Engineer: This site on a Helicobacter 4Fe-4S ferredoxin mixes aromatic and aliphatic side chains with charges and exposed backbone. How does a binder cover the greasy parts while satisfying the polar groups it takes out of water?

The target sequence is: MTFLKRFAREGVLQNMPYATSALSEICIHCKDQPCIAHCPENIITLNPDNLPTLDFSENGCVFCGKCVEICFEHNGEHTGFQREREQTQVIMKISVNACLAWNKSICYSCKDVCPKEIKYLGMFYPEIISCNGCGLCLSRCPNGAIKIERMKDLL

The starting design, a 64-residue minibinder, is: NSEYEEREFREIEEIFARIEAGDTSDAEDLLDRIEKFLDDLPPDFTTLRADLEEYRDQVAAVLA

Structure prediction before any mutation:
Amino acid sequence: MTFLKRFAREGVLQNMPYATSALSEICIHCKDQPCIAHCPENIITLNPDNLPTLDFSENGCVFCGKCVEICFEHNGEHTGFQREREQTQVIMKISVNACLAWNKSICYSCKDVCPKEIKYLGMFYPEIISCNGCGLCLSRCPNGAIKIERMKDLL
Amino acid sequence: NSEYEEREFREIEEIFARIEAGDTSDAEDLLDRIEKFLDDLPPDFTTLRADLEEYRDQVAAVLA
């Protein structure tokens, strides 16, 4: 039994929406990974350990819950997800050196899609004020300025 | 008005760039402007605050 040690080192949560610390135990026993095919945004992929994770390169999470529904239908009732929390296990961070709006070009790509809060000072200097880790801003940033940061408190 | 604060931050950046280039004639005024901006800056703007605090420390060192 080495999965607990590996998950602790990489973090137990694999960026899946609604995930709890119990999700990894469900995923290591899951043969078919039906969540991948049932994501309407097509953002669920496999990490190097063959566990589901989110890829924000083209789209973000819209918190539709289809991955939870299909996992429940496939694997039965369990505590791997908590639907009341619309949060992945990451937050997004702006790299100011790469951000067009910090470098005085007009850009609202992240603010236009963010379901939480990004504040500007006038036309420039965006700051992510609150973040649910959906990844929409990363998928839309024209200059690769959005970086993923794991939340320590999510395990 | 965030347009007013944007203009003030841009001016702070411009004066700071001149100080970095060796023109320290406005350093005392800049330090006062930075401190006033920090007093009024909402806590949510953590990146701007960190930048302004770094500017403040460097300007204060120039004046010391």
């Amino acid at each position: 039994m080495t999965f607990l040690k590996r998950f602790a080192r990489e973090g137990v949560l694999q960026n899946m929406p609604y995930a709890t610390s119990a999700l990894s135990e469900i995923c290591i026993h899951c043969k078919d990974q039906p969540c991948i095919a049932h994501c309407p945004e097509n953002i669920i992929t496999l990490n190097p350990d063959n566990l589901p994770t989110l890829d924000f390169s083209e789209n973000g999470c819209v918190f539709c819950g289809k991955c939870v529904e299909i996992c429940f239908e496939h694997n039965g009732e369990h505590t791997g997800f908590q639907r009341e929390r619309e949060q992945t296990q990451v937050i997004m961070k702006i790299s100011v050196n790469a951000c067009l709006a910090w470098n005085k070009s007009i850009c609202y790509s992240c603010k236009d899609v963010c379901p939480k809060e990004i504040k500007y000072l006038g036309m420039f200097y965006p700051e992510i004020i609150s973040c649910n880790g959906c990844g929409l801003c990363l998928s839309r940033c024209p200059n690769g300025a959005i970086k993923i940061e794991r939340m320590k408190d999510l395990l | 008005n965030s347009e007013y604060e944007e203009r003030e931050f841009r001016e702070i950046e411009e004066i700071f760039a001149r100080i970095e280039a060796g023109d320290t004639s406005d350093a005392e005024d800049l330090l006062d402007r930075i401190e006033k901006f920090l007093d009024d800056l909402p806590p949510d703007f953590t990146t701007l605050r960190a930048d302004l605090e770094e500017y403040r420390d460097q300007v204060a060192a120039v004046l010391a």

Analyst: It begins by meeting the target with helix 1, helix 3 and the loop before helix 3. The structures and changes in binding are all computed, not measured. Each mutant of the binder is built from the current lead and compared with it.

Engineer: Leu48, in helix 3, rests against the target's Trp102, Leu121 and Tyr125, and its backbone hydrogen-bonds to Glu127. What would you expect from leucine 48 to glutamine?

Analyst: Probably much weaker binding, with no reliable bound structure. A polar amide may be hard to accommodate among those nonpolar side chains.

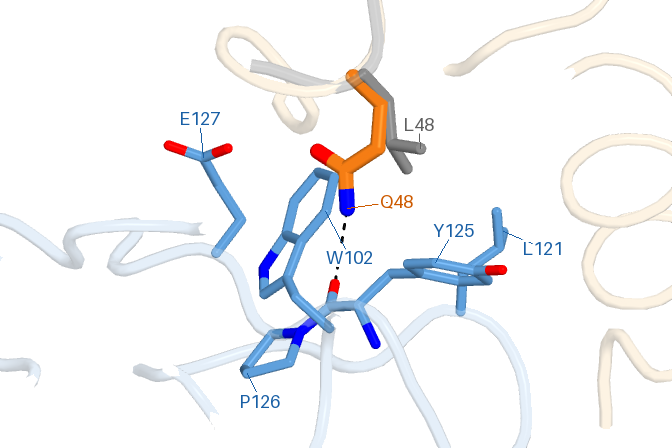
Leucine 48 to glutamine, with the old side chain gray, the new one orange, and target Trp102, Leu121, Tyr125, Pro126 and Glu127 blue. Here and below, any dashes link polar atoms that lie close in one sampled model; some don't hold up in repeat predictions, and the text doesn't count them.

Engineer: Would leucine 48 to alanine, at the same spot, be preferred over the current lead?

Analyst: Yes, it is predicted to bind far better and becomes the current lead. Ala48 keeps only the backbone bond, but binder Leu41 and Phe45 now reach target Leu121, and Phe45 also meets target Tyr120. Binder Arg10 leaves target Tyr125. The smaller side chain probably lets the neighbouring loop settle closer.

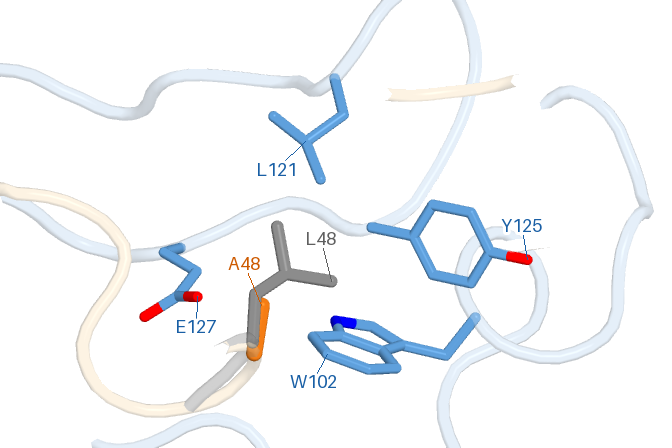
Leucine 48 to alanine, beside target Trp102, Leu121, Tyr125 and Glu127.

Engineer: Asp51, in helix 3, only grazes target Trp102. What is the expected effect of aspartate 51 to glutamate?

Analyst: It is expected to enhance binding, and it is carried forward. Glu51 lies against target Val96 and Trp102, plausibly because the extra methylene adds reach. Among other shifts, binder Thr46 gains a hydrogen bond to target Glu127, and binder Arg10 returns to target Tyr125.

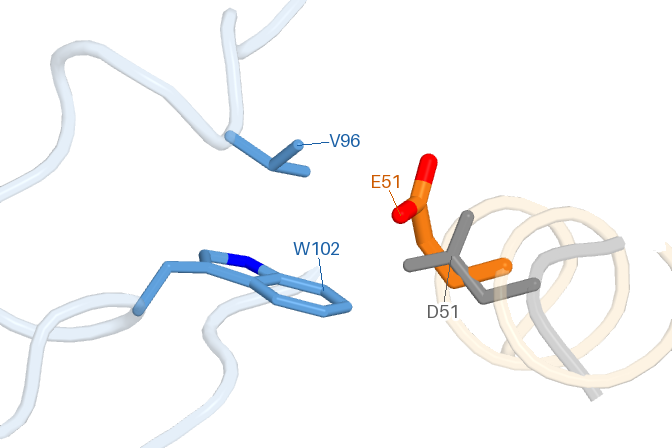
Aspartate 51 to glutamate, beside target Val96 and Trp102.

Engineer: Ala21, in helix 1, has no lasting contact with the target. What's the likely effect of alanine 21 to serine?

Analyst: Likely no real change, so alanine stays. Serine also makes no steady contact, which presumably leaves its hydroxyl to water.

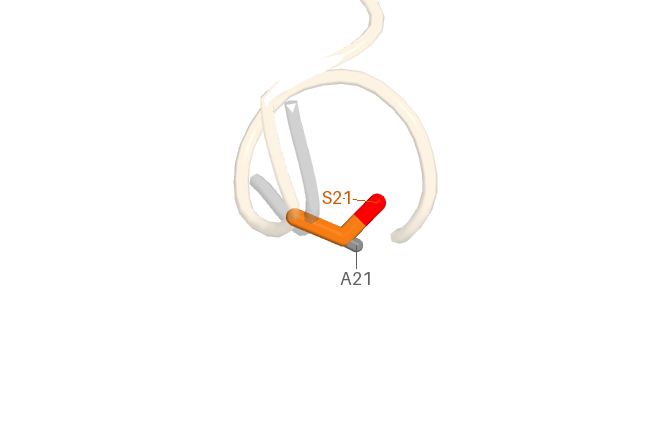
Alanine 21 to serine, with no target residue near enough to draw.

Engineer: Glu54, in helix 3, also lacks a steady partner on the target. What would glutamate 54 to phenylalanine do, if anything?

Analyst: Probably nothing to binding, and it is not kept. The ring finds no lasting contact. Binder Phe45 gains target Ile129 while two polar links nearby lapse, with no clear net effect.

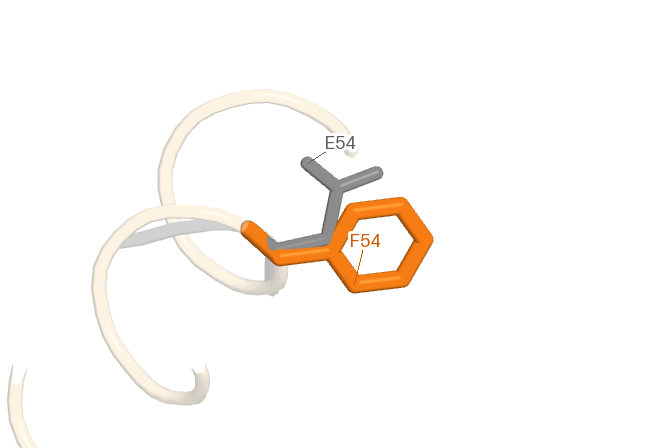
Glutamate 54 to phenylalanine, with no target residue within drawing range.

Engineer: Asp44, in the loop, forms a salt bridge with target Lys119 and touches target Ile129. Would aspartate 44 to glutamate be preferred?

Analyst: No, the two are predicted to bind about equally, so aspartate stays. Glu44 keeps both contacts, suggesting either length fits, although binder Thr46 loses its hydrogen bonds to target Glu127.

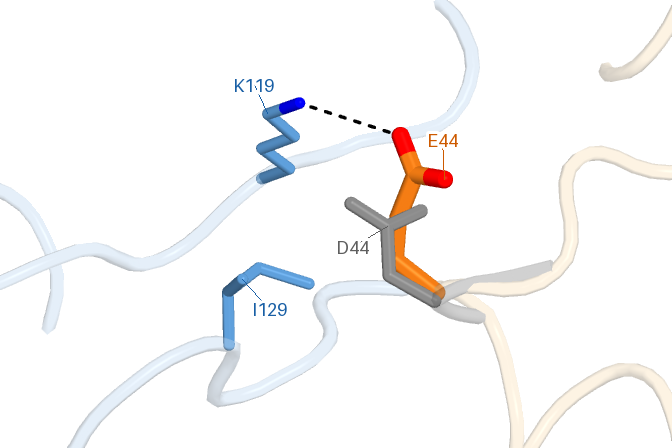
Aspartate 44 to glutamate, beside target Lys119 and Ile129.

Engineer: In helix 1, Glu5 touches target Leu121, and Phe9 lies against target Trp102 and Tyr125. What is expected from glutamate 5 to arginine with phenylalanine 9 to arginine?

Analyst: They are expected to diminish binding greatly, and no dependable complex emerges. Replacing a ring between aromatic neighbours with a charge could be costly, as could the charge reversal, but the effects cannot be separated.

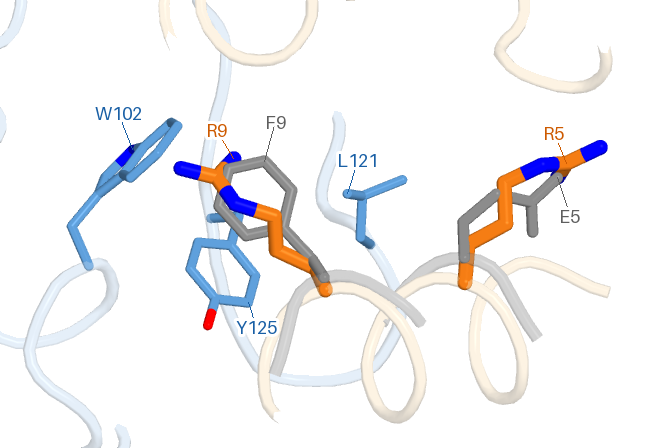
Glutamate 5 and phenylalanine 9 each to arginine, near target Trp102, Leu121 and Tyr125.

Engineer: Phe45, in the loop, contacts the target's Lys119, Tyr120, Leu121 and Glu127. What's the likely effect of phenylalanine 45 to aspartate, together with phenylalanine 9 to leucine at that aromatic patch?

Analyst: Likely a large loss in binding. The binder is modelled in a different orientation, where neither new residue holds a contact. The two rings may help anchor the original arrangement, though their shares are unknown.

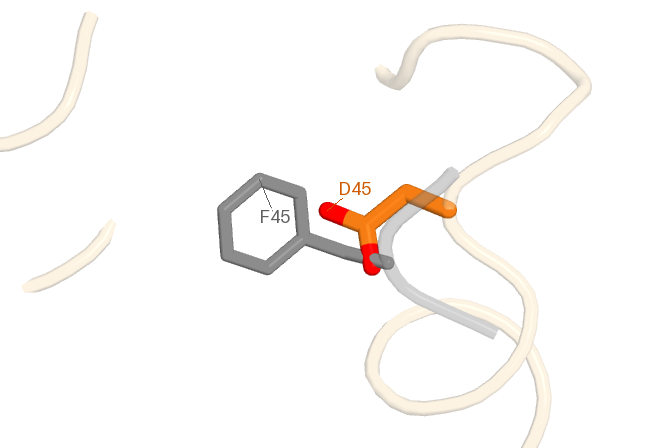
Phenylalanine 45 to aspartate, with the old binder overlaid on the new pose and no target residue close enough to draw.

Engineer: What would you expect from changing that loop ring alone, phenylalanine 45 to lysine?

Analyst: Probably far weaker binding, with the binder's placement uncertain. Lysine lacks the ring's broad face and would bring a positive charge near target Lys119, and either could hurt.

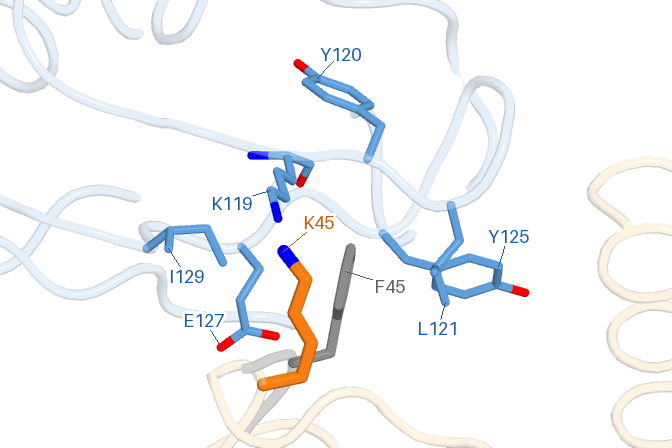
Phenylalanine 45 to lysine, overlaid on the earlier design's pose, near target Lys119, Tyr120, Leu121 and Glu127.

Engineer: Beside Glu5 and its contact with target Leu121, Glu6 fits against the target's Leu121, Gly122, Phe124 and Tyr125 and hydrogen-bonds to its Met123 backbone. Would glutamate 5 to aspartate with glutamate 6 to alanine be preferred?

Analyst: No, the current lead is predicted to bind far better. Asp5 just brushes target Leu121, and Ala6 touches only that residue. Losing the hold on the target's loop is a plausible cause, though both side chains shorten at once.

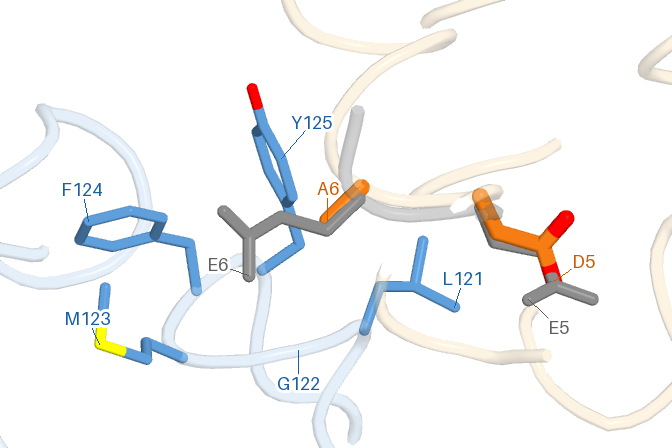
Glutamate 5 to aspartate and glutamate 6 to alanine, beside target Leu121 through Tyr125.

Engineer: Ser2, near the binder's amino terminus, touches target Leu121 and bonds to the backbone of target Gly122. Phe45 still meets target Lys119 through Leu121 and Glu127. What is expected from serine 2 to asparagine with phenylalanine 45 to tryptophan?

Analyst: They are expected to enhance binding, and both enter the current lead. Asn2 hydrogen-bonds to the backbones of target Tyr120 and Gly122, while Trp45 keeps the old ring's contacts and adds target Ile129. Binder Thr46 gains a bond to target Lys93, and binder Asp44 loses its salt bridge. The wider ring, the added hydrogen bonds, or both may be responsible.

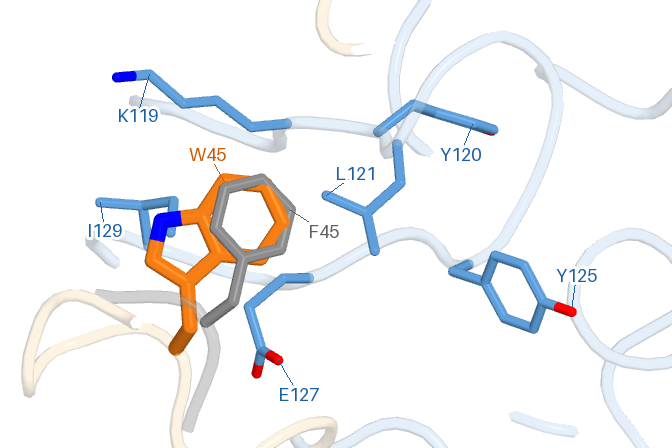
Phenylalanine 45 to tryptophan, beside target Lys119, Tyr120, Leu121, Glu127 and Ile129.

Engineer: Trp45 now spans that patch, while Ala48 offers just its backbone bond to target Glu127. What's the likely effect of tryptophan 45 to phenylalanine with alanine 48 to leucine?

Analyst: Likely a loss in binding. Leu48 regains target Trp102 and Leu121, but Phe45 misses target Tyr120 and Leu121. That fits the idea that bulk at 48 holds the loop away, though the smaller ring may contribute.

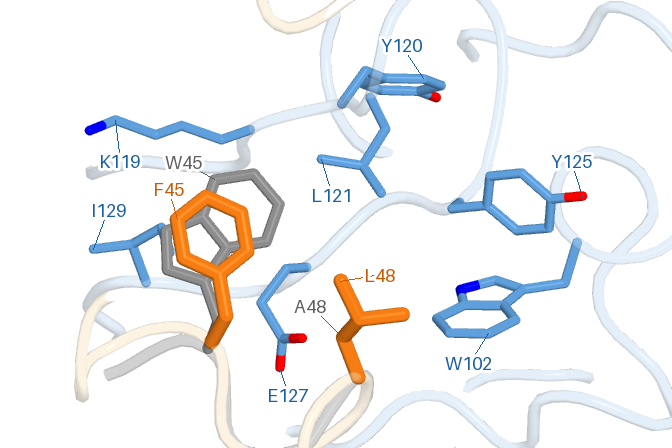
Tryptophan 45 to phenylalanine and alanine 48 to leucine, near target Trp102, Tyr120, Leu121 and Glu127.

Engineer: Glu6 still lies along target Leu121 through Tyr125. What would you expect from glutamate 6 to isoleucine?

Analyst: Probably much weaker binding, and the complex cannot be modelled with confidence. Isoleucine's branched side chain cannot hydrogen-bond to the backbone of target Met123, which suggests that nonpolar bulk is no substitute for glutamate here.

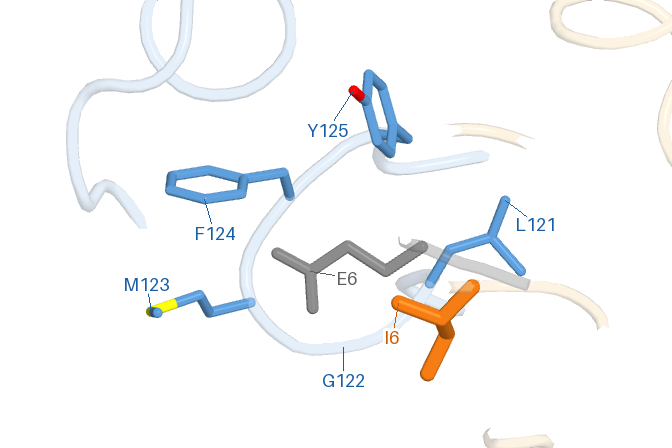
Glutamate 6 to isoleucine, beside target Leu121 through Tyr125.

Engineer: Arg10, in helix 1, now touches target Lys104, and Trp45 covers its patch around target Tyr120. Would arginine 10 to histidine with tryptophan 45 to arginine be preferred?

Analyst: No, predicted binding is far better for the current lead. His10 keeps target Lys104, and both new residues hydrogen-bond with target Tyr125. Arg45 forms a salt bridge with target Glu127 but gives up the target's Lys119, Tyr120 and Ile129. The polar gains may not repay the lost packing, though His10 could share the blame.

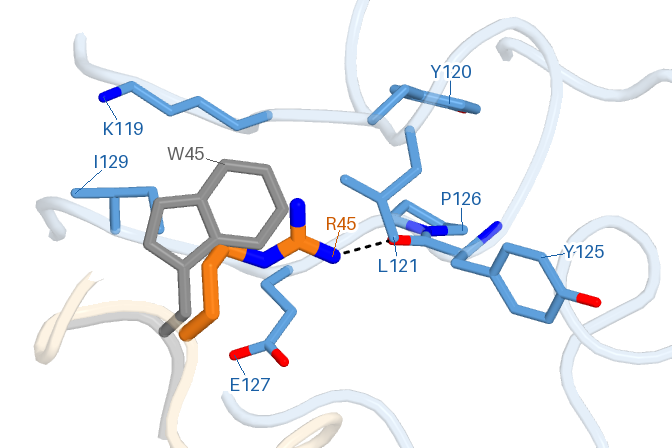
Tryptophan 45 to arginine, near target Lys119, Tyr120, Tyr125, Glu127 and Ile129.

Engineer: Asn2 bonds to the backbones of target Tyr120 and Gly122, and Ala48 to target Glu127. What is expected from asparagine 2 to leucine with alanine 48 to lysine?

Analyst: They are expected to diminish binding sharply. Leu2 keeps only a contact with target Leu121. Lys48 reaches the target's Trp102, Leu121 and Tyr125 and forms a salt bridge with its Glu127. Crowding, partial burial of a charge, or the lost terminal hydrogen bonds could outweigh those additions.

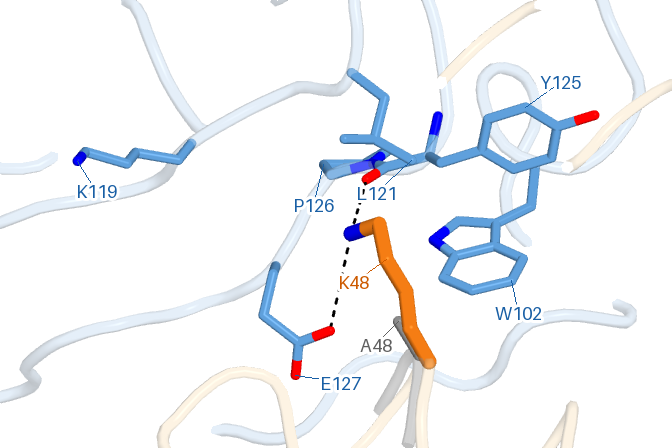
Alanine 48 to lysine, near target Trp102, Leu121, Tyr125 and Glu127.

Engineer: Thr47, in helix 3, touches target Trp102 and bonds to target Glu127, which Trp45 also contacts. What's the likely effect of tryptophan 45 to asparagine with threonine 47 to histidine?

Analyst: Likely a large loss, with no trustworthy bound structure. Both the ring's packing and threonine's hydrogen bonding are at stake, so this pair cannot tell us which matters.

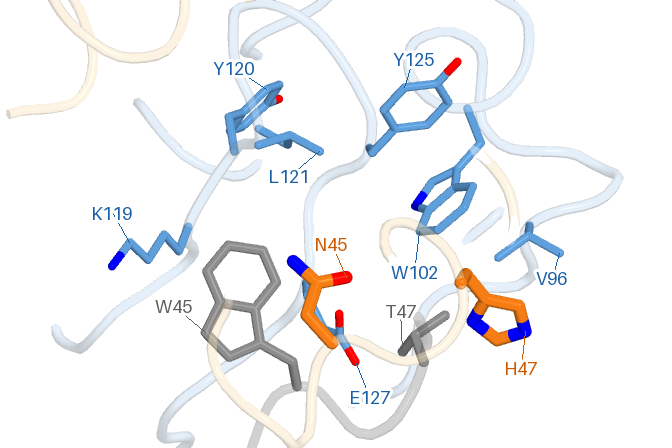
Tryptophan 45 to asparagine and threonine 47 to histidine, near target Val96, Trp102, Tyr120 and Glu127.

Engineer: What would you expect from tryptophan 45 to asparagine alone, on the same patch?

Analyst: Probably far weaker binding again, without a convincing placement. A small amide presumably cannot cover what the ring does. This mutation suffices for a large predicted loss, leaving the effect of His47 unknown.

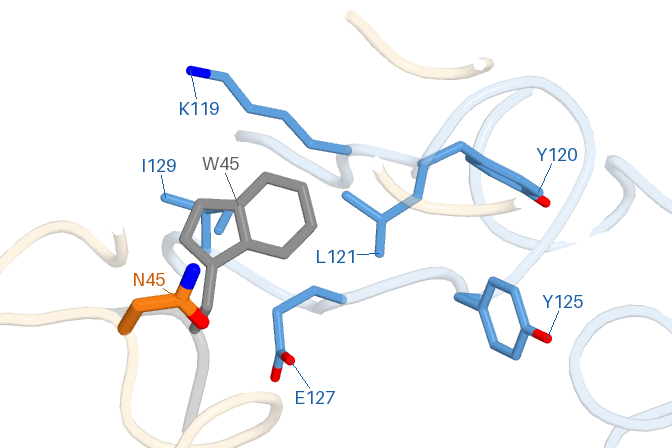
Tryptophan 45 to asparagine, overlaid on the earlier design's pose, near target Lys119, Tyr120, Leu121, Glu127 and Ile129.

Engineer: Asp44 now touches only target Ile129. Would aspartate 44 to lysine be preferred?

Analyst: No, neither is predicted to bind clearly better, so aspartate stays. Lys44 makes the same contact, suggesting that charge matters little there.

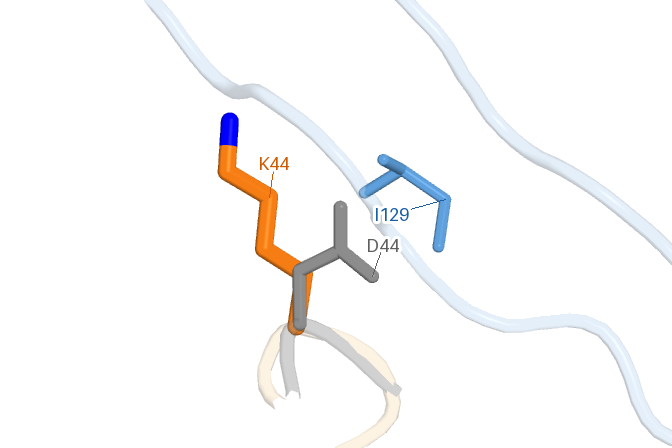
Aspartate 44 to lysine, beside target Ile129.

Engineer: Which design comes out best overall?

Analyst: The one combining serine 2 to asparagine, phenylalanine 45 to tryptophan, leucine 48 to alanine and aspartate 51 to glutamate. It is predicted to bind far better than the start, with a confidently modelled interface.

Its sequence is: NNEYEEREFREIEEIFARIEAGDTSDAEDLLDRIEKFLDDLPPDWTTARAELEEYRDQVAAVLA

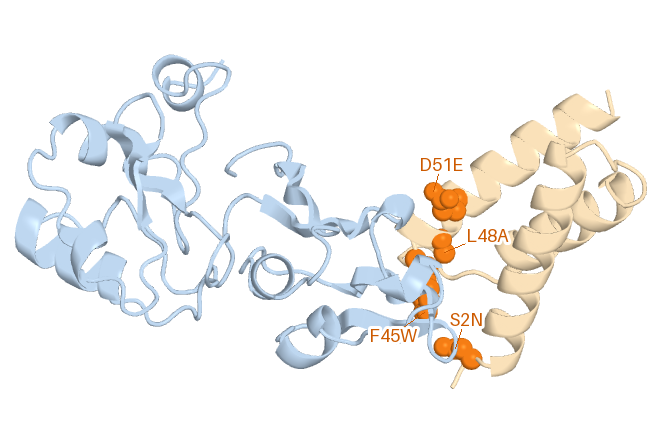
The final complex, with the target pale blue, the binder pale orange, and side chains that differ from the start as orange spheres.

Engineer: What does this target want from a binder?

Analyst: The predictions favor an aromatic ring at binder position 45, across the target's Lys119, Tyr120, Leu121, Glu127 and Ile129, with a small alanine at 48 apparently making room. They favor glutamate at 6 to bond to the target's Met123 backbone, and at 51 to reach its Val96 and Trp102. Binder Trp45 and Asn2 are supported as a pair. Binder Phe9 and Thr47 supply aromatic packing and hydrogen bonds respectively, though neither is changed alone.

The substitutions at binder positions 21, 44 and 54 make little predicted difference. The predictions argue against charged or small polar residues at 45, longer side chains at 48 and nonpolar replacements at 6, even where a mutation offers a new salt bridge.